# Side-chain edits in a minibinder against a Rhodobacterales DUF3617 protein

A site that mixes oily and charged surfaces poses a chemical problem: a binder must cover the first without stripping water from charges it cannot pair. On this DUF3617 family protein from Rhodobacterales, aromatic and aliphatic side chains lie among aspartates, arginine and lysine. The starting binder was a helical protein of 76 residues. All structures were predicted, and every outcome was computed from them rather than measured.

Target sequence: MIRLLCLLASSALGATHLYAQEHNFEVEPGQWRFEDSFNVPGLRIADSRTTTKCLAEDDDVQKSLSEIIRDMTGGRDNDCNVSNMSQLPGSISLDIACQTSEAGFQLQSSGRMRYEYGRTSYSGAMSGSLVLQGQEFPYEGQAFAERIGDC

Starting binder: MKKKLLKQIGDFFMFGLKVIIVTAIKEAKKLAKNGEMSSDETEKIIKAAASFVKKWRYMGVDEETVDEIEEEIKKD

Here is the predicted structure of the unmutated complex.
């Protein structure tokens, strides 16, 4: 009884930290099919794509999701902030808010992304709203991916 | 260490952002044709989108996504 209680206490702290660092966001390399969709119902516009990519072993850069999104959106003029990030085994969720104020152009967005994943597949969703010239438009998107073989 | 899922989350975000920007360009042009938005306001939106394209090409963002935004900018 006493040794079991000690194991539970230490494993709770250590496992949580190691699990978050060693297992975060890893999927198996190989040939993957991606099916993405995004729509703005209030504008009756939808777009989707199906792509196939080889996910290789060769990326060894350690970046947080906030750093990846900031780099991809070009920094200060398109400031995006990630918040409320929650990670559990096989799932991640986060809020994202972006703002731009370039030359009288006003585009603001806020939303939430949520992913469920394993080593060979994932499904993700994004939803929120954007404000364009004072008008608010809800948006939504879905991302599905599956490993389909070796490269 | 590999962070393949994080990169894919970023790529999906960029896809959504592309659709948002293309949507904004299309709506601005529609409103301008209907007389509901001035040509000056439309030009500002187009200029801002062009600034995004230029910045993203410099940063090495997905060229296909950037090309699609630029193509929409150039449409009549």
């Amino acid at each position: 009884m006493i040794r079991l209680l000690c194991l539970l206490a230490s494993s709770a702290l250590g496992a949580t930290h190691l699990y978050a660092q060693e297992h975060n966001f890893e999927v198996e390399p190989g040939q993957w099919r991606f099916e993405d969709s995004f729509n703005v119902p209030g504008l009756r516009i939808a777009d989707s794509r199906t792509t196939t990519k080889c996910l290789a072993e060769d990326d060894d850069v350690q970046k947080s999701l906030s750093e990846i999104i900031r780099d991809m959106t070009g920094g200060r003029d398109n400031d995006c902030n990630v918040s409320n990030m929650s990670q559990l085994p096989g799932s991640i969720s986060l809020d994202i808010a972006c703002q731009t104020s370039e030359a009288g152009f006003q585009l603001q967005s806020s939303g939430r992304m949520r992913y469920e994943y394993g080593r060979t597949s994932y499904s993700g969703a994004m939803s929120g709203s954007l404000v364009l010239q004072g008008q608010e438009f809800p948006y939504e998107g879905q991302a599905f991916a599956e490993r389909i073989g070796d490269c | 260490m590999k962070k393949k899922l994080l990169k894919q989350i970023g790529d999906f975000f960029m896809f959504g952002l592309k659709v948002i920007i293309v949507t904004a360009i299309k709506e601005a042009k529609k409103l301008a044709k209907n007389g509901e938005m001035s040509s000056d306001e439309t030009e500002k939106i187009i200029k801002a989108a062009a600034s995004f394209v230029k910045k993203w090409r410099y940063m090495g963002v997905d060229e296909e996504t950037v090309d699609e935004i630029e193509e929409e900018i150039k449409k009549d």

Each design was built on the running best, initially the starting binder, and compared with it. Edited residues always belong to the binder.

## Q8D, F12Y, F15D and K44I

In helix 1, Q8 touched target F34 and Y122, F12 lay against target M113, M126 and A143, and F15 spanned target D36–F38 and D47–R49. K44, in helix 2, grazed target A103. Predicted affinity decreased sharply, and no reliable pose emerged. Placing an aspartate between acidic target residues may have been costly, although any of the edits could have contributed.

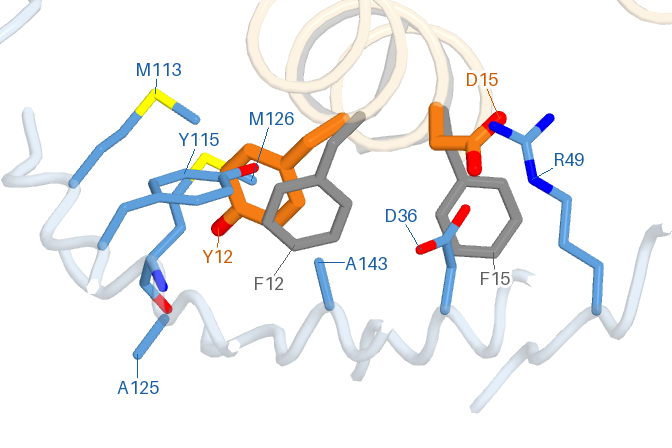
F12Y and F15D, laid onto the earlier pose near target D36, R49 and M126, with old side chains gray, new ones orange and target residues blue. In every panel, a dashed line is a polar contact in that particular model; the discussion ignores those that don't recur across predictions.

## K2F, I9L and F12V

K2, in the N-terminal loop, touched target E26. I9, in helix 1, rested on target L65, M113 and Y115, near the patch covered by F12. The design was predicted to bind more weakly. F2 reached target L65, Q87 and I92, but L9 kept only Y115 and V12 only D36, M126 and A143. Thinner hydrophobic packing probably outweighed the gain.

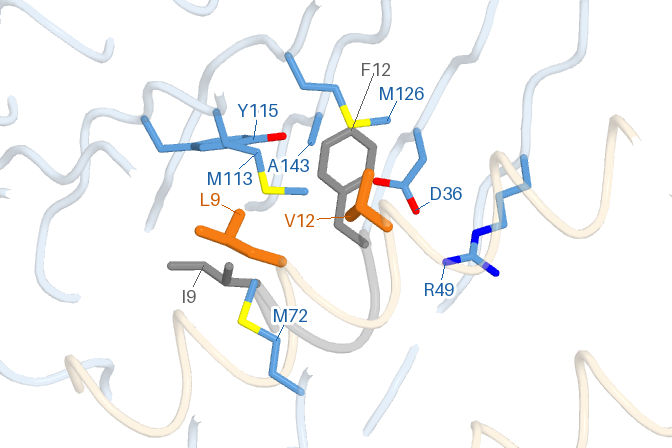
F12V and I9L near target M113, Y115 and M126.

## K2R, K3E, D11Q and K55H

Beside K2, K3 hydrogen-bonded to the backbone of target K63. D11 in helix 1 formed a salt bridge with target K53, and K55 in helix 2 touched target G74. Together these edits were expected to hurt. R2 paired with target E26 and H55 bonded to the backbone of target G75, but the K53 and K63 interactions vanished, perhaps an unfavorable exchange.

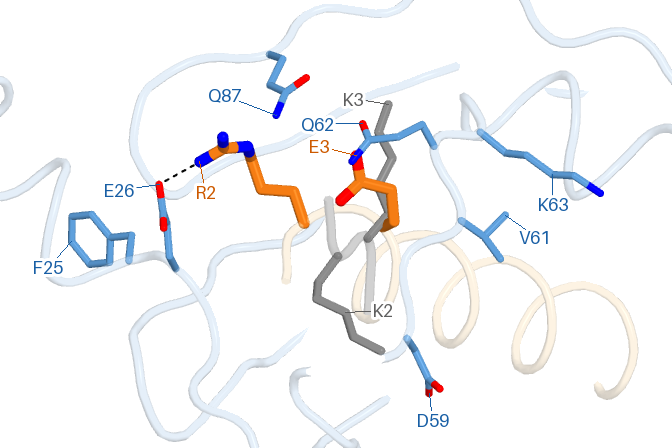
K3E and K2R near target E26, V61 and Q62.

## K3E, Q8M, K44H and K55L

These edits replaced Q8, which sat against target F34 and Y122, and the lysines near target K63, A103 and G74. The design scored far below the running best and had no dependable pose. It shed considerable positive charge against an acidic target, but no contacts were available to test that explanation.

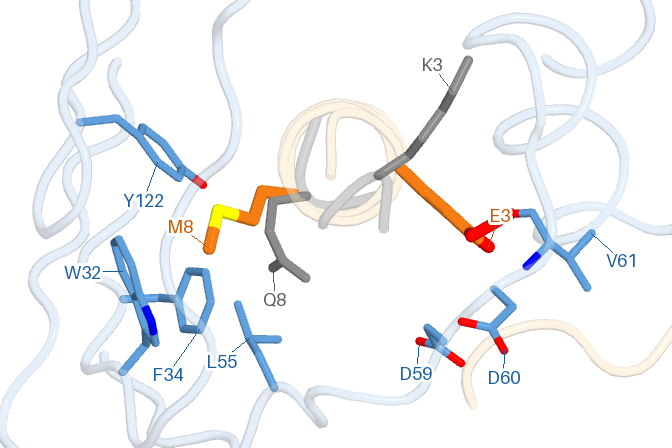
Q8M and K3E near target F34, D59 and Y122.

## S51K

S51, in helix 2, lay against target E102. With lysine there, predicted affinity was essentially unchanged, and the edit was not kept. K51 did form a salt bridge with E102. Such a pair may repay little more than the cost of desolvating and ordering its side chains.

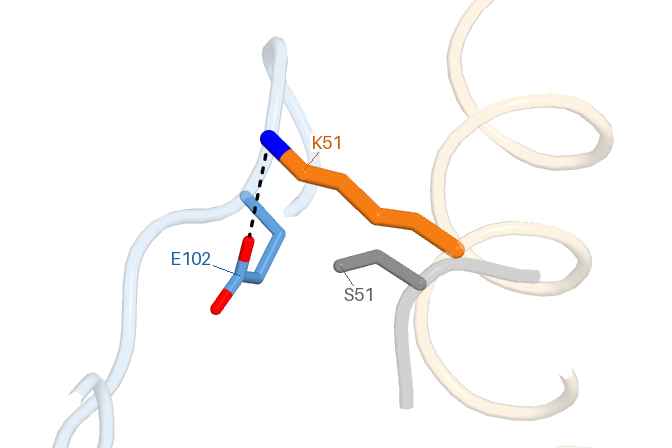
S51K beside target E102.

## K4W, V19Y and W56F

K4, in the loop, touched target V27, P29 and L55 and bonded to the backbone of A56. V19 in helix 1 met target F38 and D47, while W56 in helix 2 bonded to the backbone of target T73. The combination was expected to reduce affinity.

W4 reached target W32 and F34, and Y19 hydrogen-bonded to target D47. However, F56, lacking the indole NH, made no lasting contact. The pose shifted and binder F13 left target I69 and T73, suggesting that the new contacts displaced useful ones.

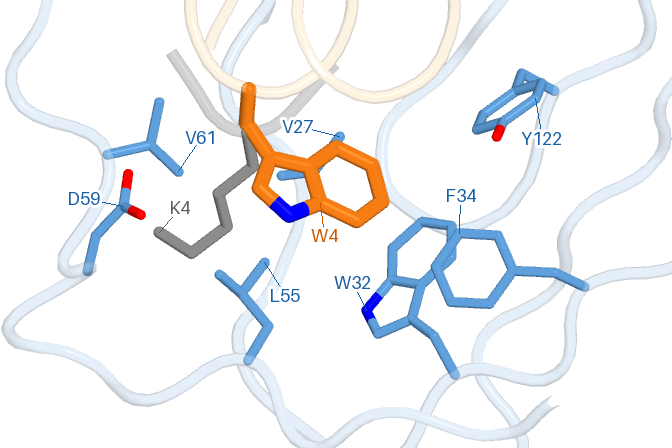
K4W near target V27, W32, F34 and L55.

## F15L, K44R, S51A and K55R

F15 covered the target strands around F38 and R49, while the other three residues, in helix 2, faced target A103, E102 and G74. Predicted affinity decreased. R44 gained a bond to the backbone of target A103, but L15 lost target S48, A51 only brushed E102, and several N-terminal contacts disappeared. A flat ring may cover these strands better than leucine, though that edit was not isolated.

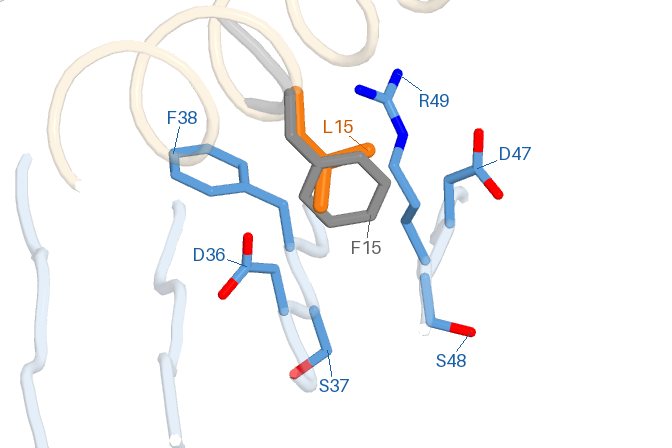
F15L against target D36–F38 and D47–R49.

## G10F, F15H, I45S and K55Y

G10, in helix 1, lay just within reach of target I68 and M72, and binder I45, in helix 2, rested on target F105. F15 and K55 held their original contacts. The design was predicted to bind far more weakly, with no trustworthy pose. Crowding at position 10 and lost hydrophobic surface at 15 and 45 were both plausible causes.

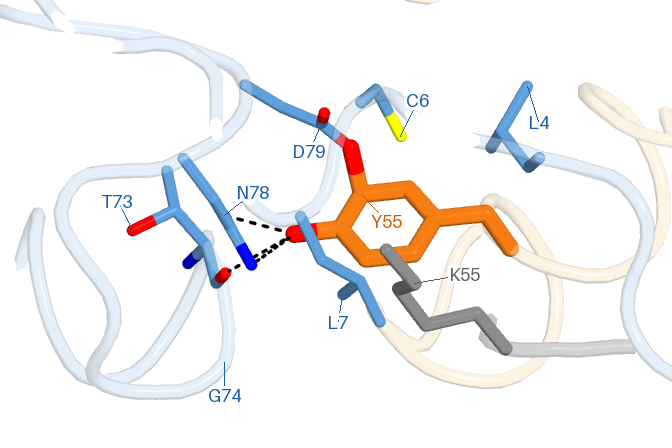
K55Y near target T73, G74, N78 and D79.

## G16A

G16, in helix 1, made only glancing contact with target F38 and M126. Predicted affinity increased, and G16A entered the running best. The new methyl group settled against F38. It probably filled a small gap, and alanine also favors a helix more than glycine does.

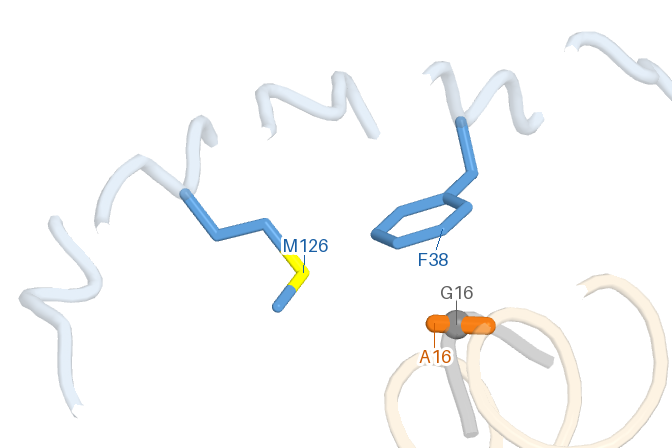
G16A beside target F38 and M126.

## K7Y, F12H, F52L and K55L

K7, in helix 1, skimmed target V61, I68 and M72, and F12 occupied its patch around target M126. In helix 2, F52 touched target T100 and E102, with which K55 now formed a salt bridge. The edits were expected to hurt severely, and the complex could not be modelled with confidence. A polar histidine may suit the methionine-lined patch poorly, but its effect could not be separated.

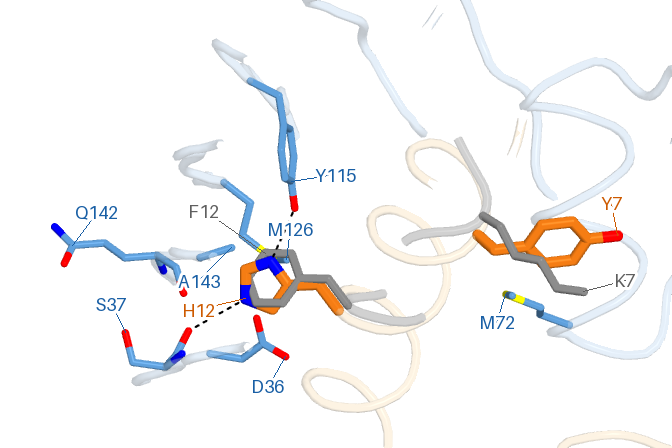
F12H and K7Y near target M72, Y115 and M126.

## I9L, F12L and V19T

These helix 1 positions faced target L65 and Y115, M113 and M126, and F38 and D47, respectively. Despite the conservative chemistry, the design scored far below the running best and lacked a credible pose. As in the earlier design that changed both I9 and F12, shape may have mattered more than hydrophobicity alone.

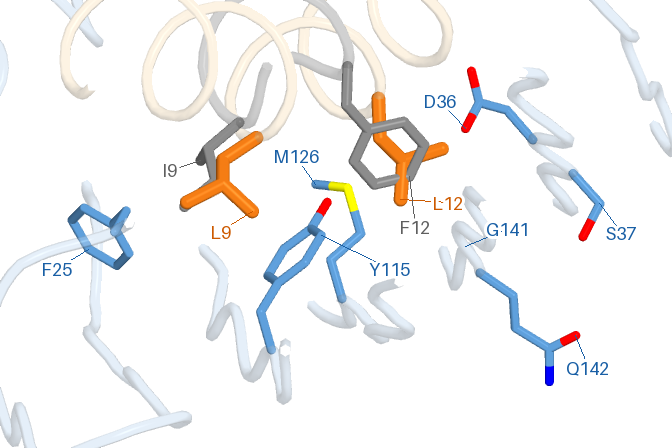
F12L and I9L near target F25, Y115 and M126.

## L5F, A16E and I45M

L5, in the loop, nestled among target F25, Y115, Y117 and Y122. A16 touched target F38, and binder I45 touched target F105. Predicted affinity decreased steeply. F5 traded target F25 for I92, M45 retained F105, and E16 extended to target M126 and Y139. Burying a carboxylate among these largely nonpolar groups was the likeliest penalty.

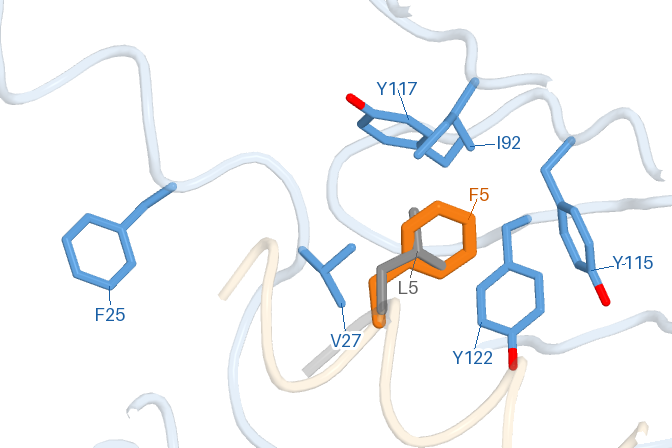
L5F among target F25, I92, Y115, Y117 and Y122.

## V19N, E27F and S51K

V19 lay against target F38 and D47, while E27, further along helix 1, had no persistent partner. S51 was now hydrogen-bonded to target E102. The design was predicted to bind more tightly and became the running best.

N19 kept both neighbors and hydrogen-bonded to target D47, and F27 covered a fresh patch of target L43, L132, Q133 and F137. K51 hardly reached E102. Since S51K alone had been neutral, the helix 1 edits probably supplied the gain, in unknown shares.

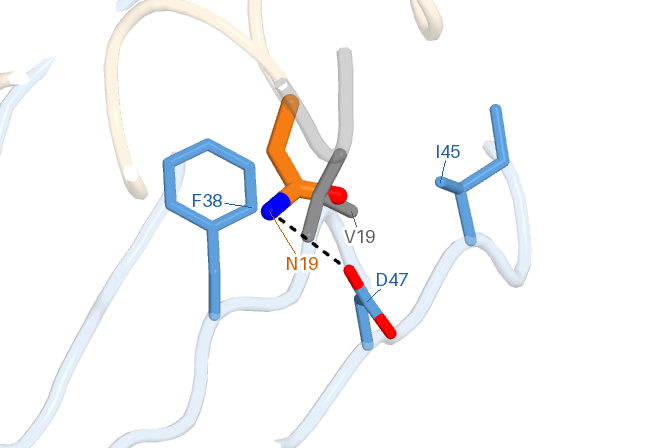
V19N beside target F38, I45 and D47.

## E41Q

E41, in helix 2, had no regular contact with the target. The design scored level with the running best and was set aside. Q41 only grazed target Q133, so the charge at this peripheral position seemed to matter little.

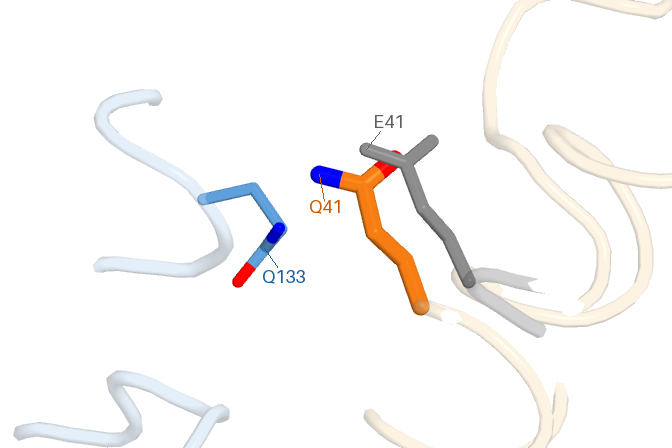
E41Q near target Q133.

## N19R, I21M, F52T and V61A

N19 held its bond to target D47. I21 in helix 1 and F52 in helix 2 lightly touched target L107 and T100, respectively, and binder V61, in a loop, rested on target T73. These edits were expected to reduce affinity greatly.

M21 gained target F105, while T52 and A61 made only faint contacts. R19 formed a salt bridge with target D47 but left F38, and binder K18 lost its own bridge to D47. The arginine may simply have displaced an existing partner.

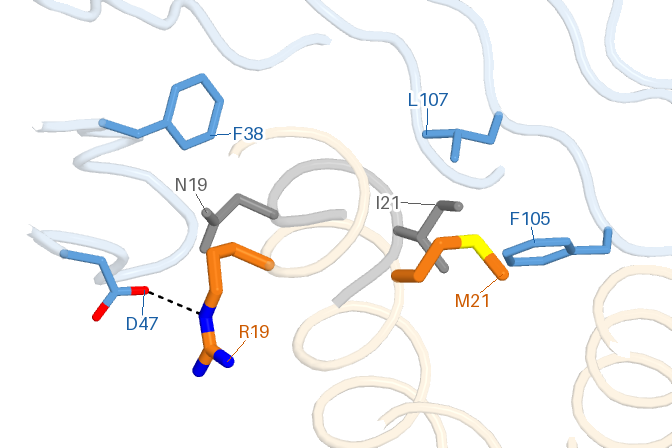
N19R and I21M near target F38, D47, F105 and L107.

## L6Y, F15T and F27G

L6, early in helix 1, loosely bordered target L65 and I68. F15 covered its strands, and F27 its patch around target L132. The design scored far below the running best, in a shifted pose. Y6 hydrogen-bonded to target N24, but T15 and G27 scarcely touched the target. Removing both rings probably cost much of the helix's grip.

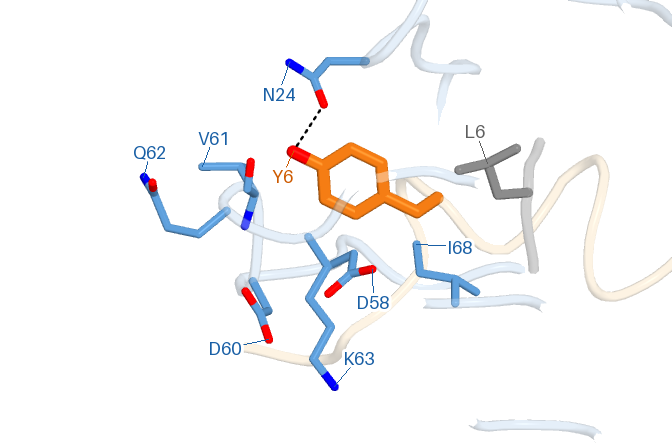
L6Y near target N24, V61 and I68.

## Q8E, L31Q, M37L and E43K

Q8 touched target F34, L55 and Y122 and hydrogen-bonded to target K53. M37, in a loop, met target Q133, while L31 in helix 1 and E43 in helix 2 had no stable partners. The set was expected to enhance affinity, and all four edits were carried forward.

E8 retained target F34 and L55, Q31 and L37 brushed target Q133, and K43 remained free. These contacts did not explain the gain. It may have come from the N-terminal loop, where binder K2 and K3 made new backbone hydrogen bonds with target D58 and V27.

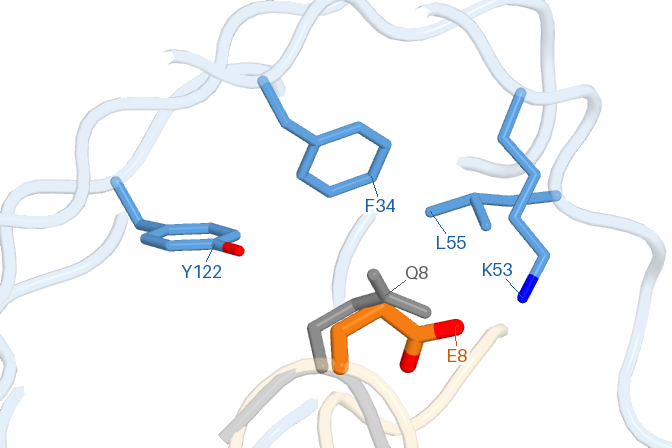
Q8E near target F34, K53, L55 and Y122.

## L6V

L6 now rested on target F25 and I68. With valine there, predicted affinity decreased. V6 kept I68 and exchanged F25 for target L65, while binder I9 took up contact with F25. The shorter, β-branched side chain may have fitted less well, and it is also less suited to a helix.

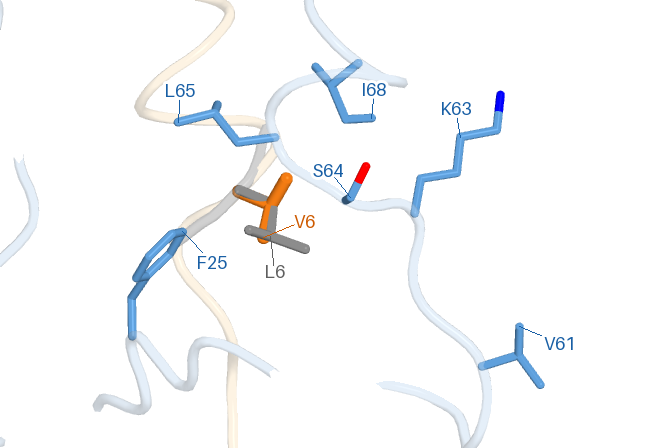
L6V near target F25, L65 and I68.

## K4W, F13L, A16G and N19Y

The backbone of K4 bonded to target D58. F13, in helix 1, sat among target I69, C80, I96, C98 and M113, while A16 and N19 flanked target F38. The design was predicted to bind much more weakly.

The pose shifted, and although W4 reached target W32, the backbone bonds of binder K2 and K3 broke. L13 lost target C80, I96 and C98, G16 withdrew from F38, and Y19 made no hydrogen bond to target D47. The losses probably compounded, with A16G undoing an established gain.

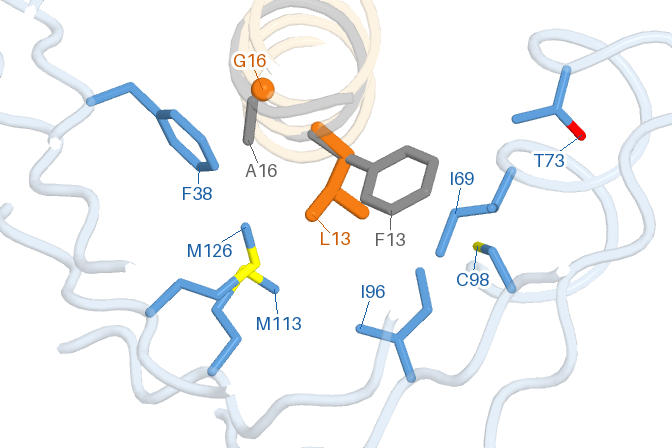
F13L and A16G near target F38, I69, I96, C98 and M113.

## The resulting design

The overall best carried Q8E, G16A, V19N, E27F, L31Q, M37L, E43K and S51K. It scored far above the starting binder and had a confidently predicted interface.

Final binder: MKKKLLKEIGDFFMFALKNIIVTAIKFAKKQAKNGELSSDETKKIIKAAAKFVKKWRYMGVDEETVDEIEEEIKKD

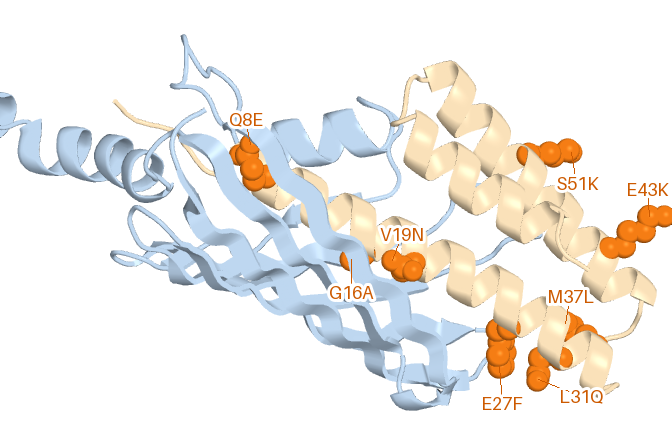
The final complex, with the target pale blue, the binder pale orange and side chains differing from the start as orange spheres.

## What the predictions favor

Helix 1 carried most of the modelled interface. The predictions favored binder F12 against target M113 and M126, F13 against target I69 and I96, and F15 across the strands around target F38. Every design replacing one of these rings scored lower, although always with other edits present. Binder I9 and I20 added aliphatic packing. Single edits gave the firmest evidence, favoring alanine over glycine at position 16 and leucine over valine at position 6.

Further along, the predictions favored a compact amide at position 19, touching target F38 and bonding to D47, together with an aromatic ring at 27 near target L132 and F137. Binder K18 supplied the countercharge to D47. The N-terminal loop bonded to the target backbone, and helix 2 covered target F105.

The changes to avoid, as inferred from combined edits, were smaller or more polar replacements for the central phenylalanines, acids at positions 15 and 16, and bulky residues at 4 and 19. An added salt bridge or hydrogen bond did not reliably increase predicted affinity, particularly when existing packing was lost.